The starting design, a 115-residue nanobody, sat against A1i3orf, the ymf43 protein of Chlorellaceae, using all three CDRs and part of its framework.

Target sequence: MKNFKFYEWLGGLIDADGEFYISKSGYGSIEITMHIKEIQTLYFIKSECQGKVTLRKGVNVARWRLHKQEPLIETLTKLLGNIRIAKRQIQYQKICKIYDIDYKIPHLLTYDNAWFSGFFTGKGCISINKTNFMAVISVSQKEKDILENIQYIFKGNISFDISLKIWIWQCNNFDCEYLLTYFEKNNILNPYKQAKIRGFKRFLFYKAQKYHLDPLKRKRLLHFIKKFNSIYSL

Starting nanobody: EVQLVESGGGLVQAGESLRLSCAASGSIFFAYYMGWYRQPPGKQREGVAAIEGFTRTDYAESVKGRFAISKANAKNTVYLQMNSLRPEDTAVYYCKVLLGPDSYWGQGTQVTVSS

Folding the sequences together gives this model.
């Protein structure tokens, strides 16, 4: 991955699962917290921009943390223009001020920017419903604006869950093909979600061949969906 | 095909504490948003607490400082710690999990707080 593409991707992941912190002593840090099964994503980040990966096995959580000043300043500088979630922008602006980094407003999100693949690495969901044979790629966020930007690029639909007070962007079945092409160029860098994207593509192939409409072929399709759903059922 | 089972409800005196549990039978690995809701007698279901990811929590104003939501991913379980309980906290409590675009609700557990 080219260096600037990595920081576009990292900006997206931080927007999804990360935080910028300032200690009582005035020292900054970046943290990303993920499920322990996703720890390879955190080791990839460590290999690119340093930091430490620690485990909290009692809660099945892994954390990447960067606090060493020189690599922290380098990473903060290379993230400029790629932090887009309002709460993260507030945190990012404060930490940039501490290290005399001139904050820039985020770049316009475009199809060629890896930010969404990073955001999807954190918040992305890939599902296939065995009852209605609907395959869905989705992300959820409290802020509608970022989902509208995603909808502009990738199309899809936005809905609102009243009880959780969150917005949901999704694309269904073949409407996701433009996004699938995007993920070929902008890798998700999460082995479980990569496997689910491959399964999603396979499902679309079966659906194009009308397996869901033929009683005999439908049995094979249902077996495939069962296997797809077990990717994270370890 | 996720099933949610709440437990830990019961009858308690005002000022006491309860801890509710919501155990999932299927994987909730990608359940980024989870929450607790309650339905007081004769009223509509209302939100109580929500957790986003592992560390980001939100609470109804009426329970802030008294209730705490958490999750224990090792057991596919979400908790609601309820302290300083009041008679107006009496309700059936439900957990909710969002998996992609689909929501799953538990069957509920009764909490009754007597004065």
């Amino acid at each position: 991955m080219k260096n600037f593409k990595f920081y576009e991707w990292l900006g997206g992941l931080i927007d999804a699962d990360g935080e910028f912190y300032i200690s009582k002593s005035g020292y900054g840090s970046i943290e990303i917290t993920m499920h322990i099964k996703e720890i390879q994503t955190l080791y990839f980040i460590k290999s690119e921009c340093q930091g430490k990966v620690t485990l909290r096995k009692g809660v099945n959580v892994a954390r990447w943390r960067l606090h060493k000043q020189e690599p922290l300043i380098e990473t903060l500088t290379k993230l400029l223009g790629n932090i887009r979630i309002a709460k993260r922008q507030i945190q990012y602006q404060k930490i940039c001020k501490i290290y005399d980094i001139d904050y820039k407003i985020p770049h316009l999100l475009t199809y060629d920017n890896a930010w969404f693949s990073g955001f999807f690495t954190g918040k992305g969901c890939i599902s296939i419903n065995k009852t209605n044979f609907m395959a869905v790629i989705s992300v959820s966020q409290k802020e509608k604006d970022i989902l509208e930007n995603i909808q502009y690029i990738f199309k899809g639909n936005i809905s609102f869950d009243i009880s959780l007070k969150i917005w949901i962007w999704q694309c269904n079945n073949f409407d996701c093909e433009y996004l699938l092409t995007y993920f070929e160029k902008n890798n998700i860098l999460n082995p479980y979600k990569q496997a689910k994207i491959r399964g999603f593509k396979r499902f679309l192939f079966y659906k194009a061949q009308k397996y869901h409409l033929d009683p005999l072929k439908r049995k094979r399709l249902l077996h495939f969906i069962k296997k797809f759903n077990s990717i994270y059922s370890l | 095909e996720v099933q949610l089972v709440e437990s830990g409800g019961g009858l308690v005196q005002a000022g006491e504490s309860l801890r509710l549990s919501c155990a999932a039978s299927g994987s909730i690995f990608f359940a980024y948003y989870m929450g607790w809701y309650r339905q007081p007698p004769g009223k509509q279901r209302e939100g109580v607490a929500a957790i986003e990811g592992f560390t980001r929590t939100d609470y109804a104003e009426s329970v802030k400082g008294r209730f705490a939501i958490s999750k224990a991913n090792a057991k596919n379980t979400v908790y609601l710690q309820m302290n300083s309980l009041r008679p107006e906290d009496t309700a059936v409590y439900y957990c909710k999990v969002l998996l992609g675009p689909d929501s799953y609700w538990g069957q509920g557990t009764q909490v009754t707080v007597s004065s």

Every structure and every effect on binding described here was predicted by computation, not measured. Numbering runs sequentially along each chain and follows no antibody scheme.

In CDR1, Phe29 and Phe30 lay against target Tyr232, while Tyr32 and Tyr33 met target Lys123. CDR2 placed Phe54 beside target His35 and supplied salt bridges, from Glu52 to target Lys123 and Lys142 and from Arg56 to target Glu19. In CDR3, Lys96 paired with target Asp161, Leu98 rested on target Leu164 and Ile168, and Pro101 lay against target Val136 and Gln170. Framework residues Tyr37 and Trp105 leaned on target Ser163. This design was the initial baseline, the best design so far, from which each mutant was made and against which it was judged.

The first mutant combined p.Glu52Arg with p.Gly100Glu, and predicted affinity decreased sharply. No reliable bound arrangement emerged. Arginine at binder position 52 would face the target lysines that glutamate had paired with, plausibly turning attraction into repulsion. Glutamate at 100 would add charge where glycine had only grazed target Cys125, Ser138 and Ser140. Either could have been responsible, and neither was kept.

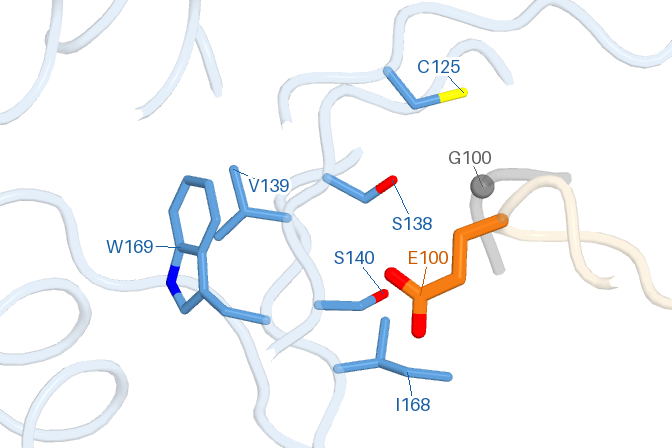
The p.Gly100Glu substitution overlaid on the earlier pose, with the old residue gray, the new side chain orange and target residues, including Cys125, Ser138 and Ser140, blue. Each close-up shows one of several predicted models, with close polar atoms joined by dashes; a bond that most other predictions lack is treated as absent in the text.

With p.Asp58Glu in CDR2, predicted affinity increased. The aspartate had scarcely reached target Lys142, whereas glutamate formed a salt bridge with it. The extra methylene probably brought the same charge within pairing distance. This mutant became the baseline.

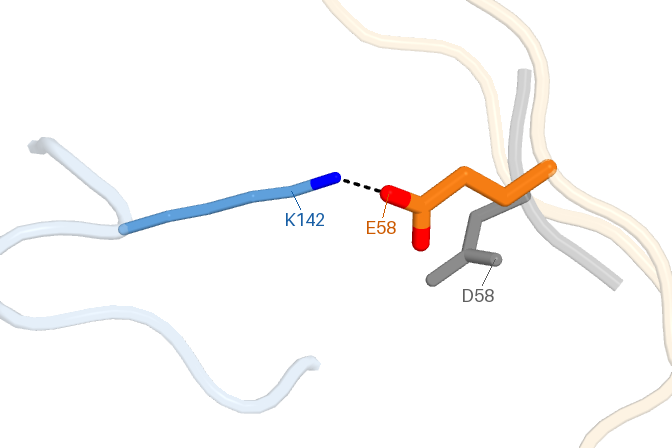
The p.Asp58Glu substitution beside target Lys142.

The CDR2 substitution p.Phe54Tyr left predicted affinity essentially unchanged. Both rings lay against target Met34, His35 and Val61, and the added hydroxyl gained no hydrogen bond to the target. Elsewhere, binder Phe29 lost contact with target Glu38, and binder Phe30 with target Lys196. The baseline kept phenylalanine.

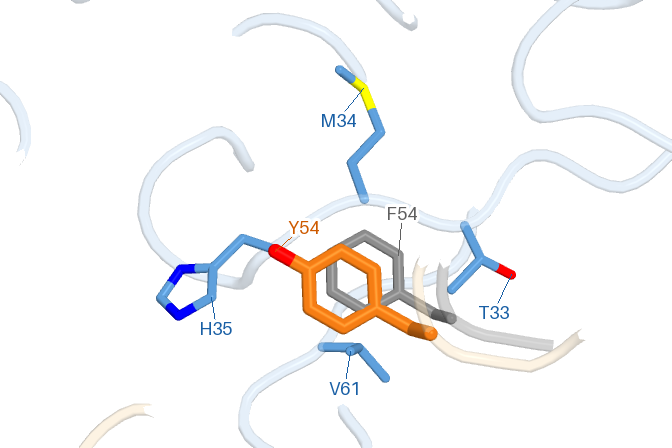
The p.Phe54Tyr substitution with target Thr33, Met34, His35 and Val61.

Next door, p.Thr55Asn caused a large decrease in predicted affinity and was discarded. Threonine had only brushed target Thr33, and the mutant could not be placed with confidence, so the contacts did not explain the result. Perhaps the branched threonine helped to shape CDR2.

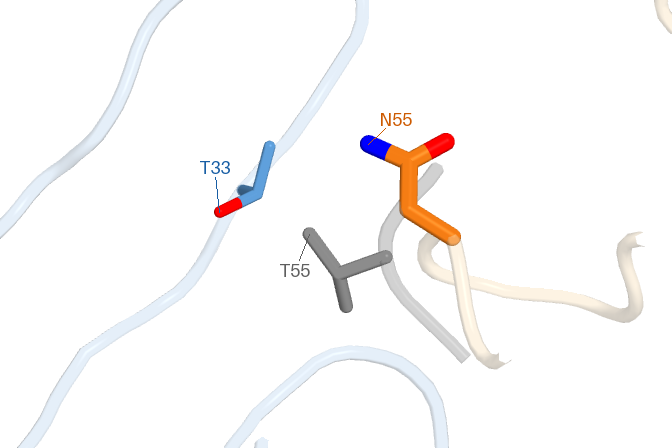
The p.Thr55Asn substitution overlaid on the earlier pose, near target Thr33.

In CDR3, p.Pro101Ser decreased predicted affinity steeply. Proline had fitted against target Val136 and Gln170, and serine exchanged that packing for a hydrogen bond to Gln170. The bond apparently could not replace the ring's nonpolar surface or its restraint on the backbone. Proline stayed.

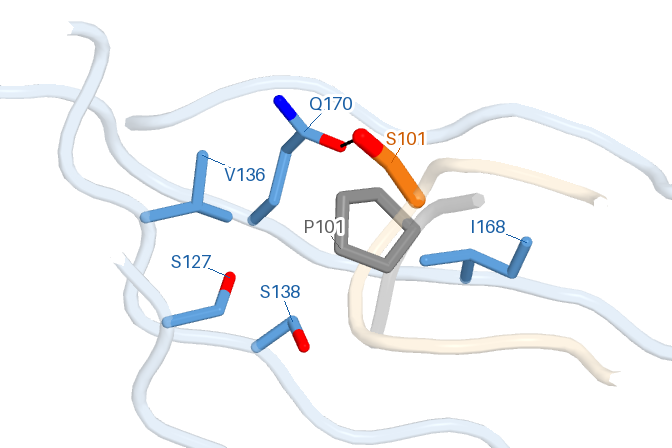
The p.Pro101Ser substitution among target residues including Val136 and Gln170.

Predicted affinity decreased with p.Leu98Val, also in CDR3. Leucine had touched target Leu164 and Ile168, while valine kept Leu164 but met Ile166 in place of Ile168. Binder Pro101 also lost its contact with target Gln170. The shorter side chain, branched closer to the backbone, seemed to fit this hydrophobic patch less well, and it was not retained.

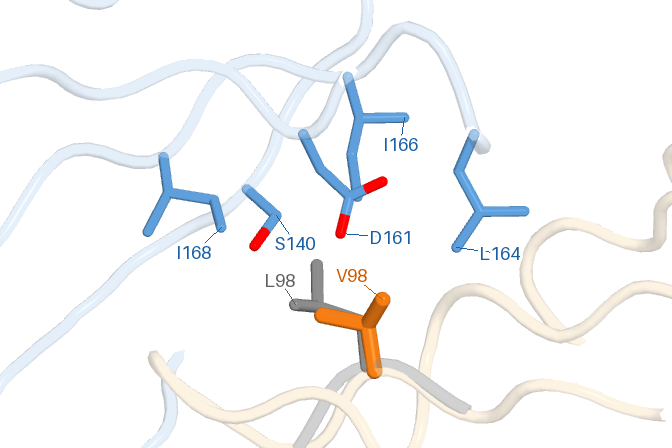
The p.Leu98Val substitution with target Leu164, Ile166 and Ile168.

A double mutant, p.Glu58Gln with p.Leu98Phe, showed a large decrease in predicted affinity and gave no dependable complex. Neutral glutamine could not preserve the salt bridge from binder Glu58 to target Lys142, and a rigid phenyl ring might have crowded target Leu164 and Ile168, where leucine had sat. The two effects could not be separated, and the baseline stood.

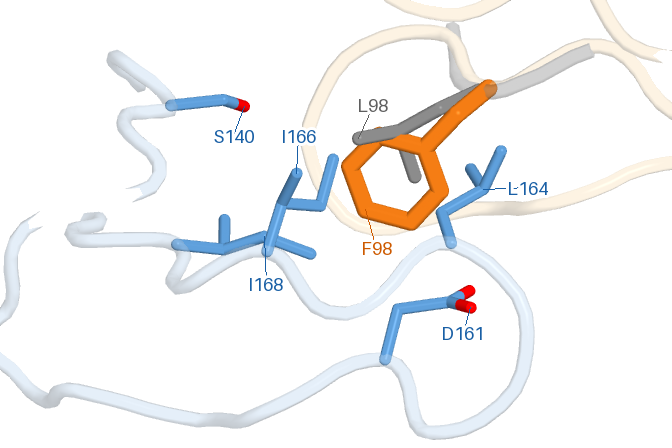
The p.Leu98Phe substitution overlaid on the earlier pose, near target Leu164, Ile166 and Ile168.

Further along CDR3, p.Ser103Asn decreased predicted affinity. Serine made only marginal contact with target Asp161 in this baseline, and asparagine formed a hydrogen bond to it. Meanwhile, binder Phe30 lost its packing against target Lys196, and binder Arg56 no longer lay close to the like charge of target Lys123. These mixed changes offered no clear explanation. Serine was kept.

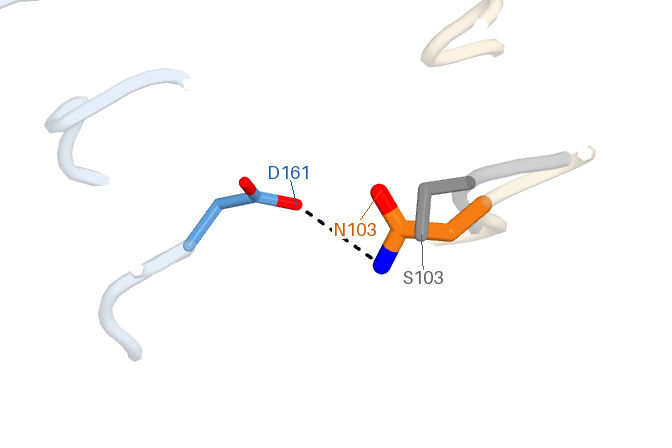
The p.Ser103Asn substitution beside target Asp161.

When CDR1 received p.Phe30Glu, predicted affinity increased. Phenylalanine had lain against target Lys193, Lys196 and Tyr232. Glutamate gave up Lys193 but still packed against the other two, and it formed a salt bridge with Lys196. An acid probably suited this lysine-rich surface because its methylenes preserved some packing while its tip complemented the charge. Glu30 joined Glu58 in the baseline.

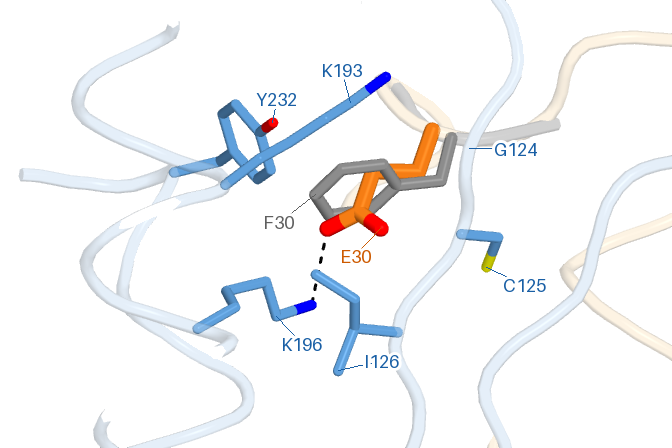
The p.Phe30Glu substitution with target Lys193, Lys196 and Tyr232.

For p.Leu98Met, the result was a decrease in predicted affinity. Methionine kept leucine's contacts with target Leu164 and Ile168 and also reached Asp161 and Ile166. Binder Tyr32 gained packing against target Asp17 and binder Ser103 bonded to target Asp161, but binder Glu52 lost its salt bridge to target Lys142. That loss, or the cost of ordering a flexible side chain, may have outweighed the wider contact. Leucine remained.

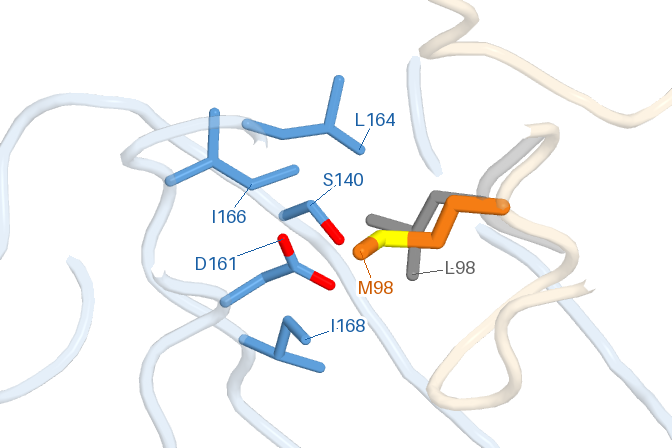
The p.Leu98Met substitution with target Asp161, Leu164, Ile166 and Ile168.

Back in CDR2, p.Arg56Ile decreased predicted affinity and was set aside. Arginine had hydrogen-bonded to the backbone of target Ala16 and Gly18 and paired with Glu19, which apparently more than offset its proximity to target Arg88. Isoleucine made no lasting contact, and binder Phe54 lost touch with target Met34. New hydrogen bonds from binder Glu1 to target Thr131 and from binder Ser103 to target Asp161 did not appear to compensate.

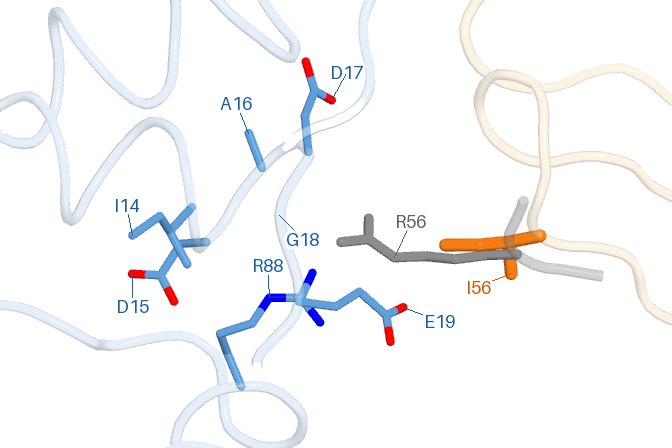
The p.Arg56Ile substitution with target Ala16, Gly18, Glu19 and Arg88.

Together, p.Phe29Met in CDR1 and p.Gly100Gln in CDR3 increased predicted affinity. Methionine kept the ring's contacts with target His35, Glu38 and Tyr232 and added Lys37. Where glycine had hardly met the target, glutamine lay against Cys125, Val139 and Ser140, hydrogen-bonding to Ser140 and to both the backbone and side chain of Ser138. Binder Tyr32 changed partners too, trading hydrogen bonds with target Ala16 and Asp17 for bonds to the Gly124 backbone and Lys193, plus packing against Cys125. Filling a polar gap with a neutral amide was a plausible source of the gain, but neither substitution was tested alone. Both entered the baseline.

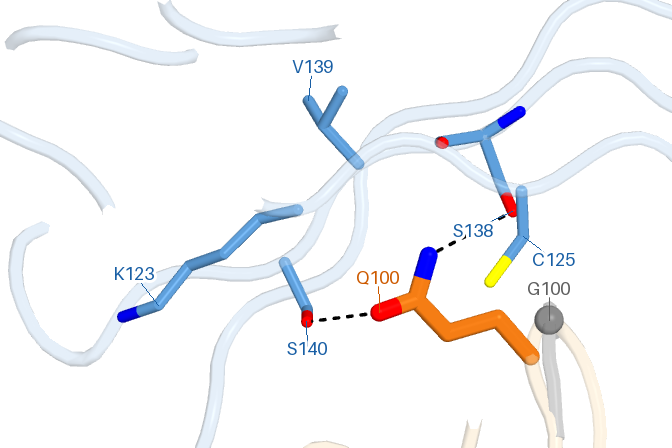
The p.Gly100Gln substitution with target Cys125, Ser138, Val139 and Ser140.

On that background, predicted affinity decreased with p.Ser103Thr. Serine was now hydrogen-bonded to target Asp161, and threonine kept the bond while adding packing against the same residue. Binder Lys96, however, lost contact with target Ser163. Taken with the asparagine result, this suggested that extra bulk was unwelcome here, and serine stayed.

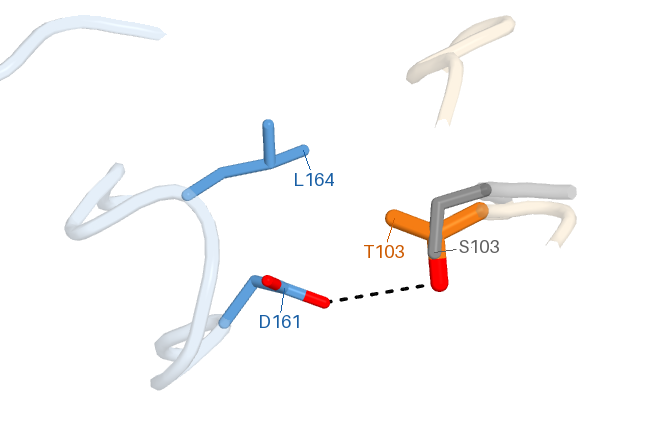
The p.Ser103Thr substitution with target Asp161 and Leu164.

The pairing of p.Arg56Gly and p.Glu58Ser decreased predicted affinity greatly, leaving the binding geometry uncertain. It removed the side chains that had bridged to target Glu19 and Lys142 and bonded to the backbone of target Ala16 and Gly18. Glycine may also have loosened CDR2. The share of each substitution was unknown, and neither was carried forward.

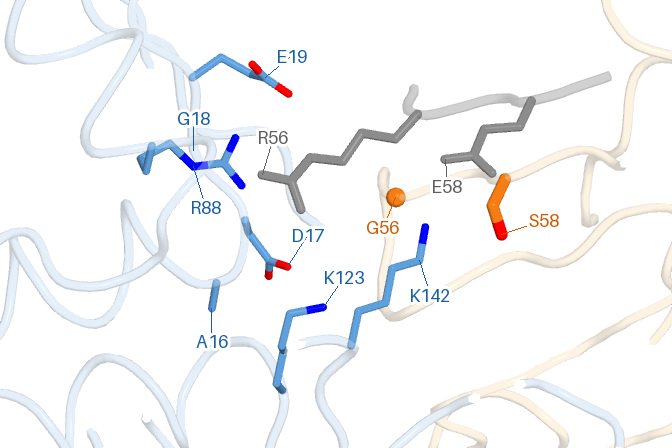
The p.Arg56Gly and p.Glu58Ser substitutions with target Ala16, Gly18, Glu19 and Lys142.

With p.Pro101Tyr came a steep decrease in predicted affinity. Proline had rested on target Val136, whereas the mutant had no trustworthy placement. The large aromatic ring may not have fitted, or CDR3 may have needed proline's constraint. The baseline was unchanged.

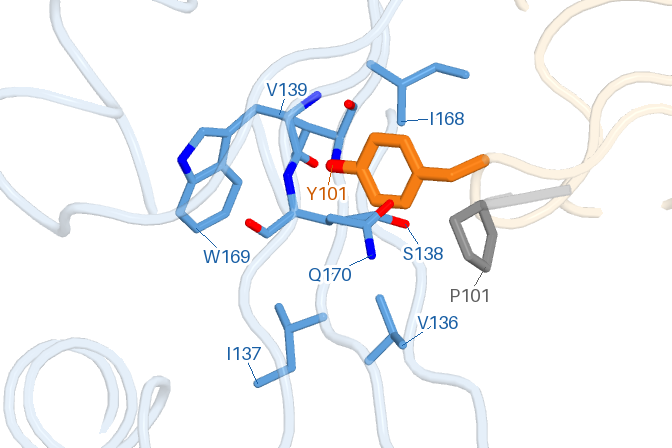
The p.Pro101Tyr substitution overlaid on the earlier pose, near target Val136, Ile168 and Gln170.

At the same position, p.Pro101Gly decreased predicted affinity sharply and was not kept. No convincing complex was modelled, and glycine had no side chain to offer target Val136. Since glycine, serine and tyrosine all fared badly, crowding alone was an unlikely explanation. Proline's compact shape and restricted backbone were the more probable common factor.

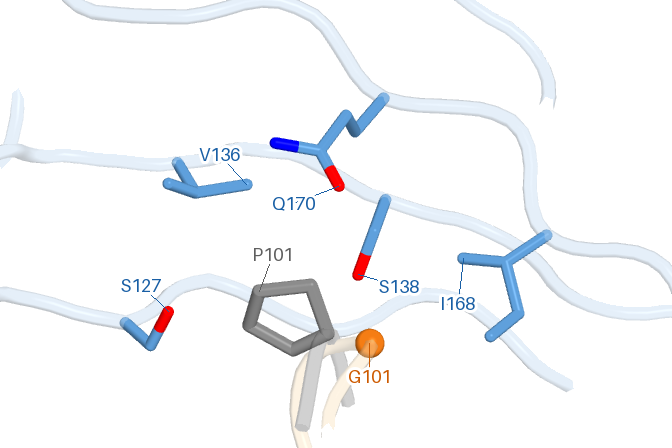
The p.Pro101Gly substitution overlaid on the earlier pose, near target Val136, Ser138 and Gln170.

The best design overall carried p.Phe29Met, p.Phe30Glu, p.Asp58Glu and p.Gly100Gln. Its predicted affinity was far higher than that of the starting nanobody, and its interface was modelled with confidence.

Final nanobody: EVQLVESGGGLVQAGESLRLSCAASGSIMEAYYMGWYRQPPGKQREGVAAIEGFTRTEYAESVKGRFAISKANAKNTVYLQMNSLRPEDTAVYYCKVLLQPDSYWGQGTQVTVSS

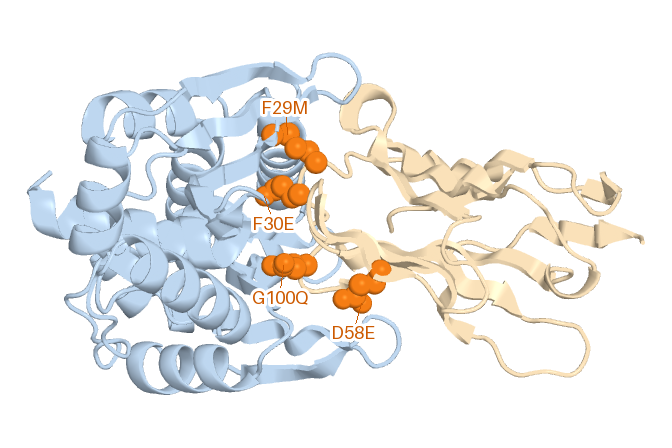
The whole final complex, with the target pale blue, the binder pale orange and the side chains that differ from the start as orange spheres.

Against this target, the predictions favored well-placed complementary charges: binder Glu30 at target Lys196, binder Glu52 at target Lys123 and Lys142, and binder Glu58 long enough to reach Lys142 as well. Binder Arg56 served the opposite role at target Glu19 and the adjoining backbone. Nonpolar contacts were best supplied by leucine at binder position 98 near target Ile168 and proline at 101 on target Val136, while either phenylalanine or tyrosine suited 54. Methionine at 29 and glutamine at 100 were favored as a pair, the amide bonding to target Ser138 and Ser140. Binder Tyr32, Tyr33, Tyr37, Asn73, Lys96 and Trp105 also lined the interface but were never varied.

The predictions argued against stripping or reversing the CDR2 charges, replacing binder Pro101, reshaping Leu98, enlarging Ser103 or exchanging Thr55 for asparagine. At binder positions 98 and 103 in particular, they favored the existing side chains even over replacements that made additional contacts.